# Fitting a helical minibinder to a charged patch on arsenate reductase

This site on an Actinomycetes arsenate reductase mixes acidic and basic side chains with exposed backbone. A binder has to pack against that surface while compensating the polar groups it takes out of water, and a charge that suits one neighbour may repel the next.

Target sequence: MEIWINPACSKCRGAISLLDAEGAQYTVRRYLEDVPTEDEIQDVLERLGLEPWDITRTQEAVAKELDLKSWARDAGSRGRWIKALAEHPKLIQRPIITADDGTAVVARTEEAVRDALTRM

Starting 90-residue minibinder: SEVEREIAEIREIFRALLELLEWLKKNAPRHERIVDEFRDKFRLSVRRFKEILAGRGEGGEEEKARELRELKRELREFLARVIALVALVA

A model of the two together, with the target as the first chain:
Amino acid sequence: MEIWINPACSKCRGAISLLDAEGAQYTVRRYLEDVPTEDEIQDVLERLGLEPWDITRTQEAVAKELDLKSWARDAGSRGRWIKALAEHPKLIQRPIITADDGTAVVARTEEAVRDALTRM
Amino acid sequence: SEVEREIAEIREIFRALLELLEWLKKNAPRHERIVDEFRDKFRLSVRRFKEILAGRGEGGEEEKARELRELKRELREFLARVIALVALVA
């Protein structure tokens, strides 16, 4: 089990607290410091069953600077979105938990964290 | 329950698919297009799985079990295709 976190995010701290309370073993990735590659982002999206725009924080200043609202959301644009997430990791929604069964969840609720725990 | 059993079996198929697709990504550069298609199909399969699990209301547990059985059948066919490509490359 791996978790992508920003320590400043309350949802990340909440997810960690629940994992610790349940005695889960996990590794931590501080994705703003250890920035994921485009390949790693694509791998995570496959495990999530999502598209890159589904995990993009459009409220970020950089999302407005890039005018992400105007970008196409189709297969032809997928690479452009993934590149943007790799170049601007603040855009990545967090936390993300990759479970031991190889699937992943965006773990912003207690229910999502517990779902990841059942996948160990 | 039947739903829990189907979920566990689907998760095992997902694990197998991920292992083989990661192998193909590293070892089949000449088949990049078909491997990319398989990876996209895997992602859509995970999405469908989560949609079935999130489904509620009318059909209840029997409908969920039926949808999971259908997904499992499709995933077994997909796994067979991935295995065939691995055998071709290996």
């Amino acid at each position: 089990m791996e978790i992508w976190i920003n320590p400043a995010c309350s949802k990340c701290r909440g997810a960690i607290s629940l994992l610790d309370a349940e005695g889960a073993q996990y590794t931590v990735r501080r994705y703003l410091e250890d920035v994921p590659t485009e390949d790693e982002i694509q791998d995570v999206l496959e495990r999530l069953g999502l598209e890159p725009w589904d995990i993009t924080r459009t409220q970020e200043a950089v999302a407005k600077e890039l005018d992400l609202k105007s970008w196409a959301r189709d297969a032809g644009s997928r690479g452009r979105w993934i590149k943007a997430l790799a170049e601007h990791p603040k855009l990545i929604q967090r936390p993300i938990i990759t479970a031991d069964d190889g699937t992943a969840v965006v773990a912003r609720t207690e229910e999502a964290v517990r779902d990841a725990l059942t996948r160990m | 329950s039947e739903v829990e059993r189907e979920i566990a079996e689907i998760r095992e198929i997902f694990r197998a698919l991920l292992e083989l697709l990661e192998w193909l990504k590293k070892n089949a550069p000449r088949h990049e297009r078909i491997v990319d298609e398989f990876r996209d199909k895997f992602r859509l399969s995970v999405r469908r799985f989560k949609e079935i699990l999130a489904g509620r209301g009318e059909g209840g547990e029997e409908e969920k079990a039926r949808e999971l059985r259908e997904l499992k059948r499709e995933l077994r066919e997909f796994l067979a295709r991935v295995i065939a490509l691995v055998a071709l490359v290996a």

All structures and outcomes here are computed, with no affinity measurements behind them.

In the starting model, the binder's first helix lays Arg11, Phe14, Arg15 and Leu18 along target Asp101, Gly102 and Thr103. Its second helix, from Arg39 to Lys50, covers the region around target Glu46 and Gly49. Each step mutates the current lead, meaning the best design so far, and is compared with it.

## Step 1: R39S

R39S is predicted to bind more weakly than the starting design. Binder Arg39 forms salt bridges with target Asp43 and Glu46 and rests against the latter. Serine has neither the reach nor the charge for this, which may explain why the variant cannot be placed reliably.

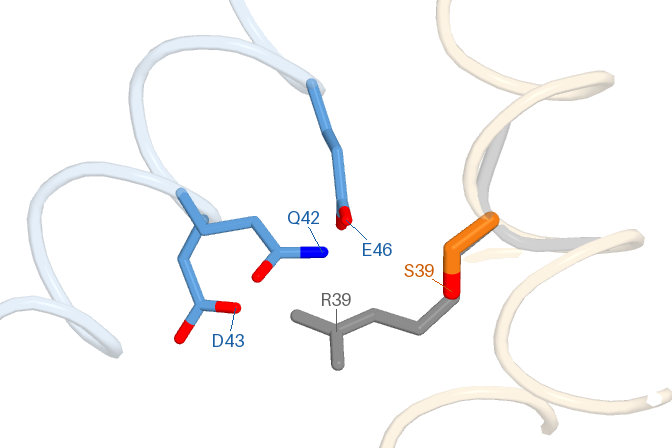
R39S laid onto the earlier pose, with the old side chain gray, the new one orange, and target Gln42, Asp43 and Glu46 blue. Only one of the repeated predictions is pictured each time, with dashes for its possible hydrogen bonds; a bond that most other predictions lack is treated as absent in the text.

## Step 2: D40L

D40L is expected to hurt. Binder Asp40, on the second helix, pairs with target Arg78, whereas the leucine variant has no dependable binding geometry. A hydrocarbon is probably a poor partner for that guanidinium group. The starting design stays.

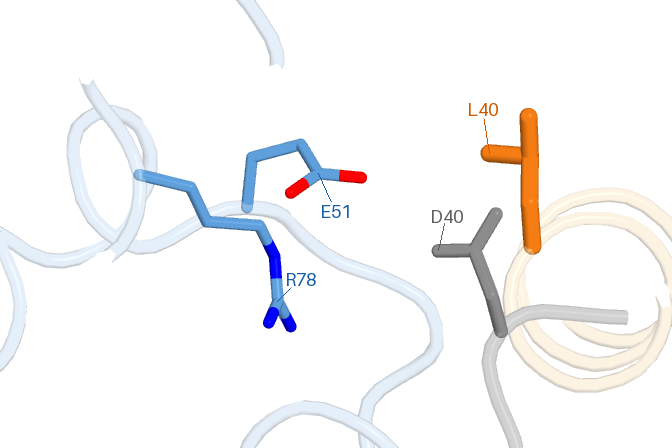
D40L beside target Glu51 and Arg78.

## Step 3: E22K

E22K gives a predicted gain and becomes the current lead. On the first helix, binder Glu22 has a salt bridge to target Arg47, and lysine replaces it with a like-charge encounter. Binder Lys25 and Arg39 also lose their bridges to target Asp43. These changes look unfavorable and do not explain the gain.

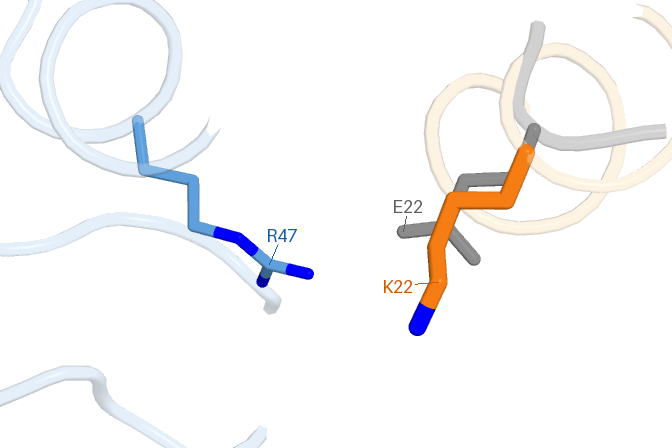
E22K beside target Arg47.

## Step 4: L18E

With L18E, predicted affinity decreases sharply. Binder Leu18 sits against target Arg47 and Gly102, and the glutamate variant finds no convincing placement. Although glutamate could in principle pair with the arginine, partly burying a carboxylate near target Asp43 and Asp101 probably costs too much.

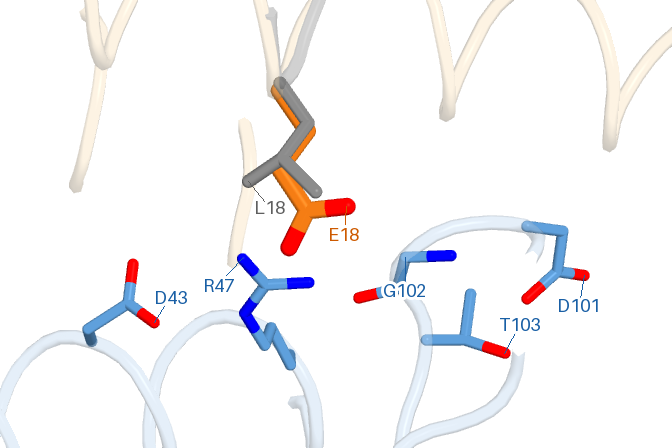
L18E laid onto the earlier pose, among target Asp43, Arg47, Asp101, Gly102 and Thr103.

## Step 5: E12A

E12A leaves predicted binding about the same. Neither glutamate nor alanine at this first-helix position keeps a lasting contact with the target, so there is apparently little to gain or lose. The mutation is not kept.

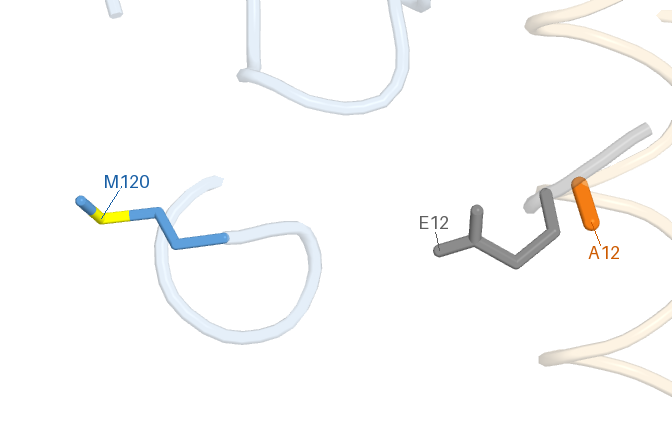
E12A with target Met120.

## Step 6: F42L

F42L brings a predicted loss. Binder Phe42, on the second helix, lies against target Glu46, and with leucine the model of the complex becomes uncertain. Both side chains are hydrophobic, so the ring's size or flat shape may be what counts.

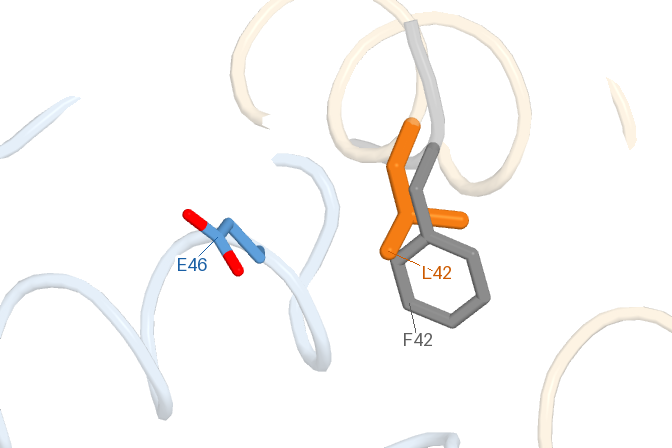
F42L beside target Glu46.

## Step 7: D40E

D40E makes no clear difference to predicted affinity. In the current lead, binder Asp40 only grazes target Arg78, and the longer glutamate reaches it to form a salt bridge. Binder Arg47 meanwhile loses its bridge to target Asp54, possibly cancelling the benefit. The lead keeps aspartate.

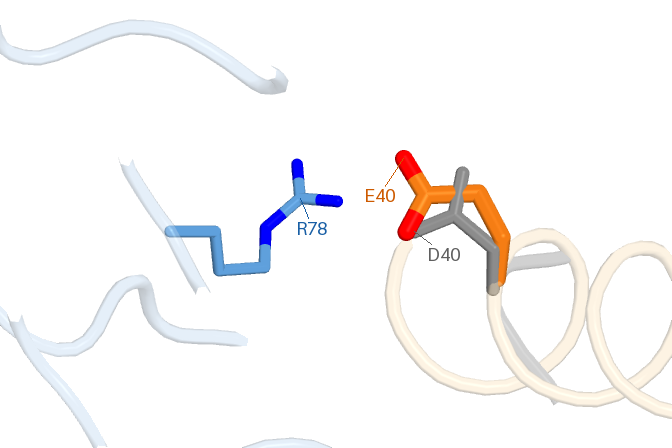
D40E beside target Arg78.

## Step 8: E19P

E19P is predicted to bind more tightly, making E19P+E22K the current lead. Neither residue at this first-helix position steadily touches the target. Elsewhere, binder Lys25 leaves target Asp39, and binder Arg47 loses both its hydrogen bond to the target Gly49 backbone and its bridge to target Asp54. Proline usually strains a helix and might alter how this one sits, but the contacts offer no explanation.

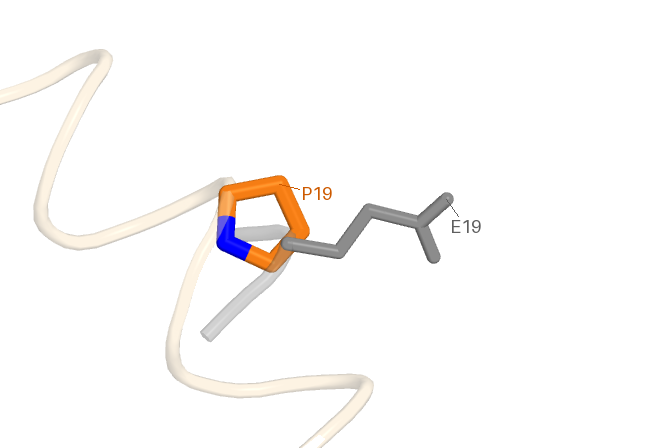
E19P, with no target residue near enough to draw.

## Step 9: D40E

On this background, D40E is expected to help, and the current lead becomes E19P+E22K+D40E. Glutamate again turns a glancing contact with target Arg78 into a salt bridge, despite approaching the like charge of target Glu51. The bridge sacrificed in step 7 is already gone, so the new pairing may now come at less cost.

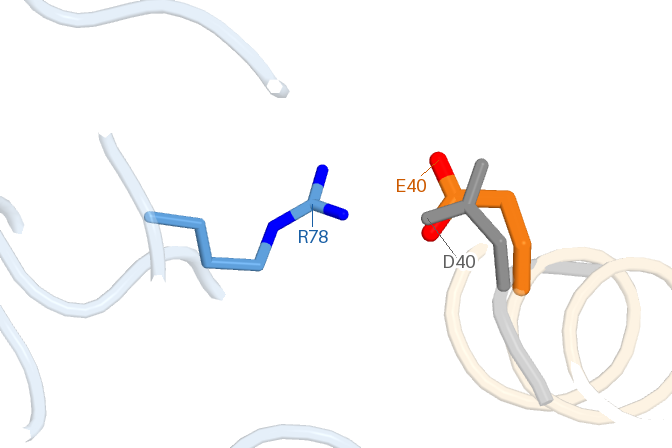
The D40E mutation with target Arg78.

## Step 10: R39W

R39W causes a large predicted loss. Binder Arg39 provides both packing and a salt bridge at target Glu46, while the tryptophan variant yields no trustworthy arrangement. The rigid indole lacks a complementary charge and may be hard to accommodate against this acidic helix.

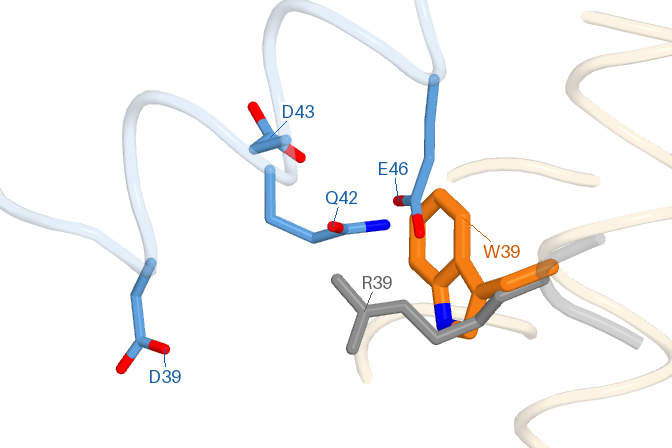
R39W among target Asp39, Gln42, Asp43 and Glu46.

## Step 11: R15H

R15H is predicted to bind much more weakly. Binder Arg15 hydrogen-bonds to the backbone of target Asp100, lies against target Asp101 and shares a backbone-to-backbone hydrogen bond with it. Histidine only brushes both residues. Being shorter and mostly neutral, it probably cannot hold the first helix against this loop.

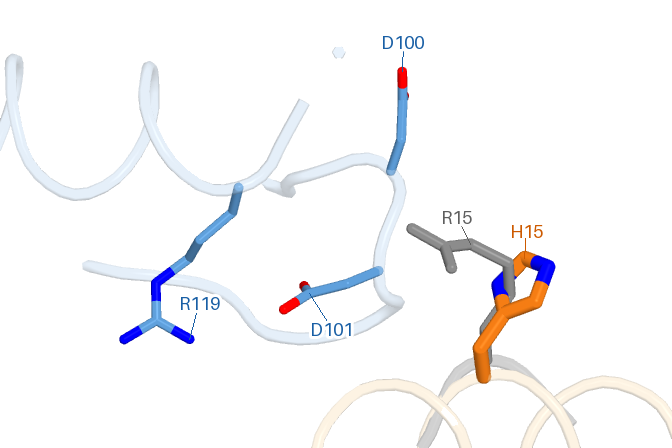
R15H near target Asp100, Asp101 and Arg119.

## Step 12: K22I

Predicted affinity decreases with K22I. Isoleucine removes the positive charge near target Arg47 but makes almost no contact in return. Lysine thus outperforms both an acidic and a hydrophobic residue here, for reasons the direct contacts do not reveal.

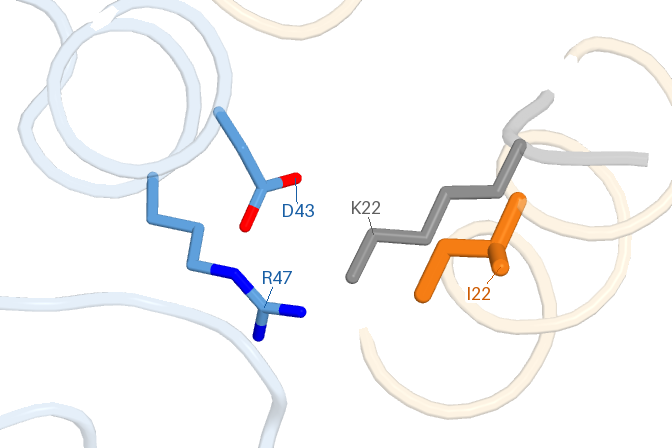
K22I near target Asp43 and Arg47.

## Step 13: E40I

E40I is expected to hurt considerably. Binder Glu40 bridges to target Arg78, whereas isoleucine holds no persistent target contact. Any relief from repulsion by target Glu51 seems insufficient. As with leucine, a nonpolar group appears ill suited here, and isoleucine's branching near the backbone may also disfavor the helix.

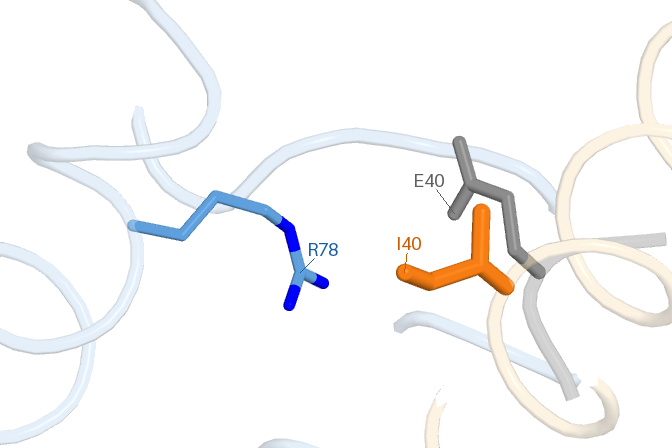
E40I beside target Arg78.

## Step 14: L18Y

L18Y produces a large predicted gain and joins the current lead. Tyrosine preserves leucine's packing against target Arg47 and Gly102, extends it to target Asp43, and hydrogen-bonds to both Asp43 and Arg47. A ring tipped with a neutral hydroxyl plausibly satisfies this mixed surface without the desolvation cost of glutamate.

Binder Arg11 also switches its salt bridge from target Asp101 to Asp115, and binder Lys22 no longer sits close to target Arg47. Both shifts may contribute.

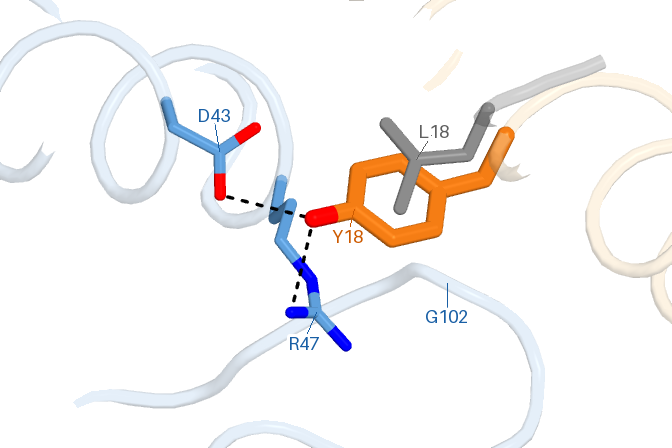
L18Y with target Asp43, Arg47 and Gly102.

## Step 15: R39F

R39F is predicted to bind more weakly. Phenylalanine still rests on target Glu46 but gives up arginine's salt bridge, and a new bridge from binder Lys22 to target Asp43 does not make up the difference. Covering a carboxylate with an uncharged ring may be the problem, as with tryptophan.

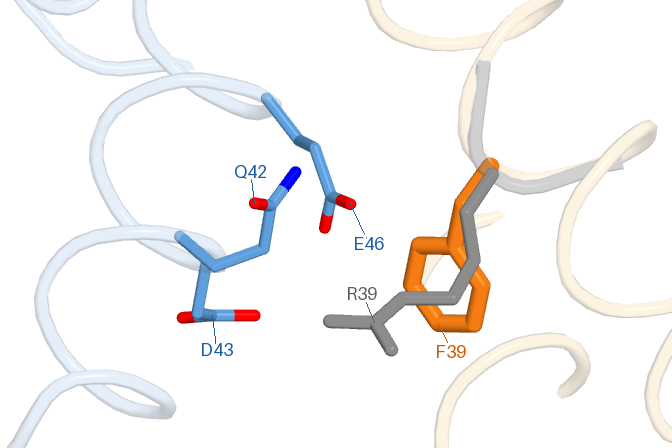
R39F near target Gln42, Asp43 and Glu46.

## Step 16: R39S

This time R39S leaves predicted affinity essentially unchanged, and the lead keeps arginine. Serine scarcely reaches target Glu46, but binder Lys25 takes over the salt bridge. That substitute, perhaps with support from binder Tyr18, could explain the contrast with step 1. Unlike an aromatic ring, serine presumably leaves the carboxylate accessible.

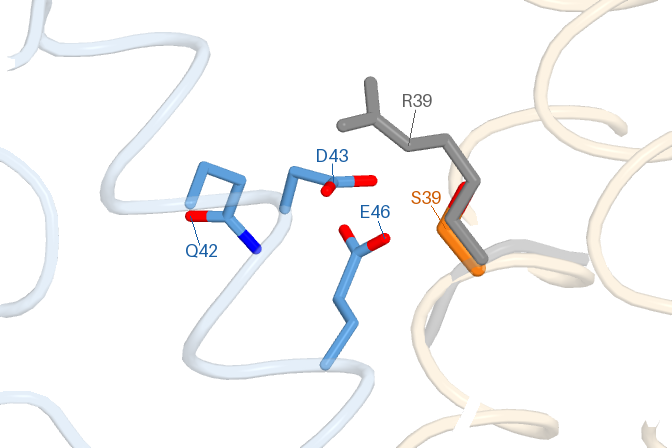
R39S with target Gln42, Asp43 and Glu46.

## Step 17: E40D

The reversion E40D is predicted to be roughly neutral and is not adopted. Shortening the side chain reduces the salt bridge with target Arg78 to a faint contact. That bridge therefore seems dispensable in this lead, at least while the position stays acidic.

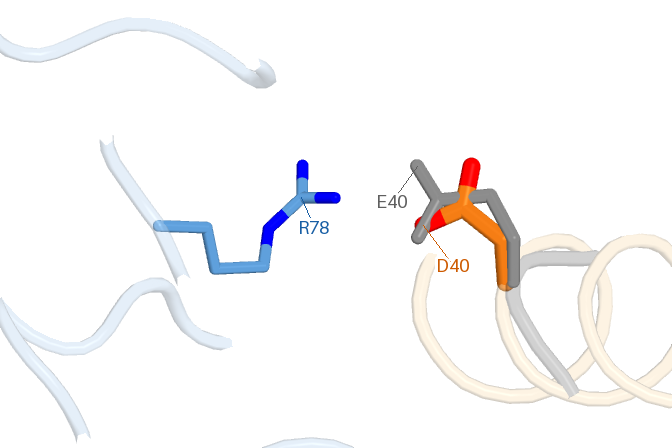
E40D beside target Arg78.

## Step 18: R47I

With R47I, predicted affinity decreases steeply. Both side chains at this second-helix position pack against target Gly49, so the visible changes lie elsewhere. Binder Arg11 loses its bridge to target Asp115 and its hydrogen bond to target Thr118, returning to target Asp101. Binder Arg15 gains packing on target Asp100, while binder Glu40 loses its bridge to target Arg78. Changes across both helices suggest that the whole binder settles differently.

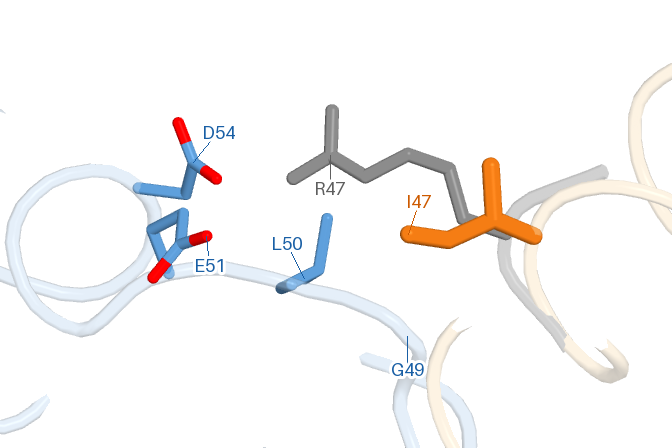
Binder mutation R47I near target Gly49, Leu50, Glu51 and Asp54.

## Step 19: E40W

E40W is expected to hurt, and glutamate stays. Tryptophan lies against target Arg78 in place of the salt bridge. Aromatic rings can interact well with arginine, but here that packing appears to be worth less than an acidic side chain.

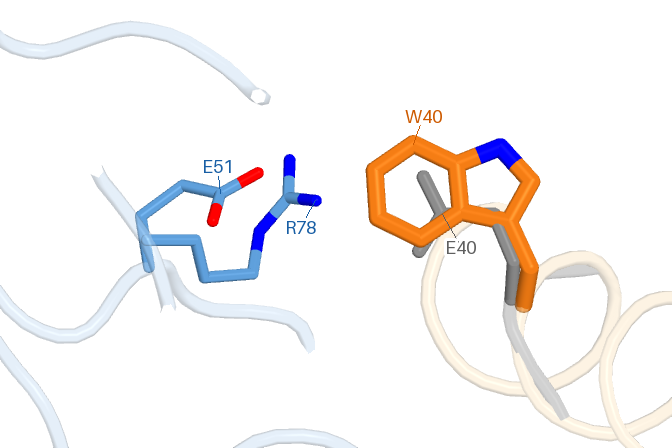
E40W beside target Glu51 and Arg78.

## The resulting design: L18Y+E19P+E22K+D40E

The best design overall carries L18Y+E19P+E22K+D40E. It has a confidently modelled interface and is predicted to bind much more tightly than the start.

Final sequence: SEVEREIAEIREIFRALYPLLKWLKKNAPRHERIVDEFREKFRLSVRRFKEILAGRGEGGEEEKARELRELKRELREFLARVIALVALVA

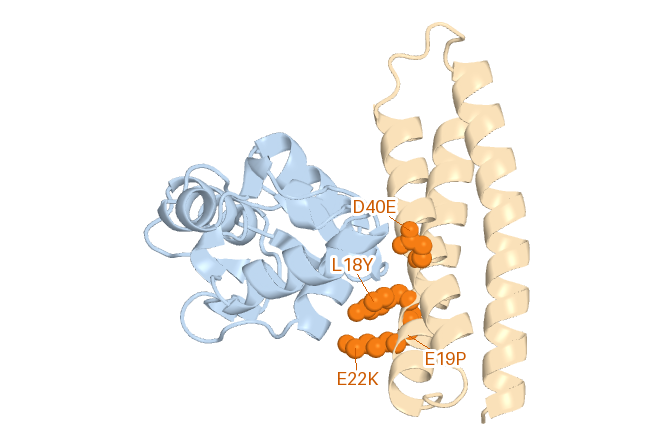
The final complex, with the target pale blue, the binder pale orange and the L18Y+E19P+E22K+D40E side chains as orange spheres.

## What this target wants from a binder

The predictions favor side chains that pack and make polar contacts at once. On the binder's first helix, that means tyrosine at 18, spanning target Asp43, Arg47 and Gly102, and arginine at 15, holding the target loop at Asp100 and Asp101. Proline at 19 and lysine at 22 are also favored, but without an explanation from contacts they may not transfer to another scaffold.

On the second helix, the models prefer phenylalanine at 42 against target Glu46, arginine at 47 over target Gly49, and an acid at 40 facing target Arg78. Glutamate matches or beats aspartate there, depending on the background. Arginine is the safest choice at 39, although serine is tolerated in a design where binder Lys25 can pair with target Glu46.

The modelled interface also includes binder Arg11 at target Asp115 and Thr118, binder Phe14 and Val46 on target Thr103, binder Arg43 at target Glu51, and binder Lys50 at the backbone of target Leu48 and Ala104. None of these is mutated, so their individual importance is untested.

The predictions argue against glutamate at binder position 18, histidine at 15, aromatic rings at 39, hydrophobic residues at 40, leucine at 42 and isoleucine at 22 or 47. Every swap of a charged interface residue for a hydrophobic one gives a predicted loss, so added packing looks most promising when it also offers the target a hydrogen-bonding partner.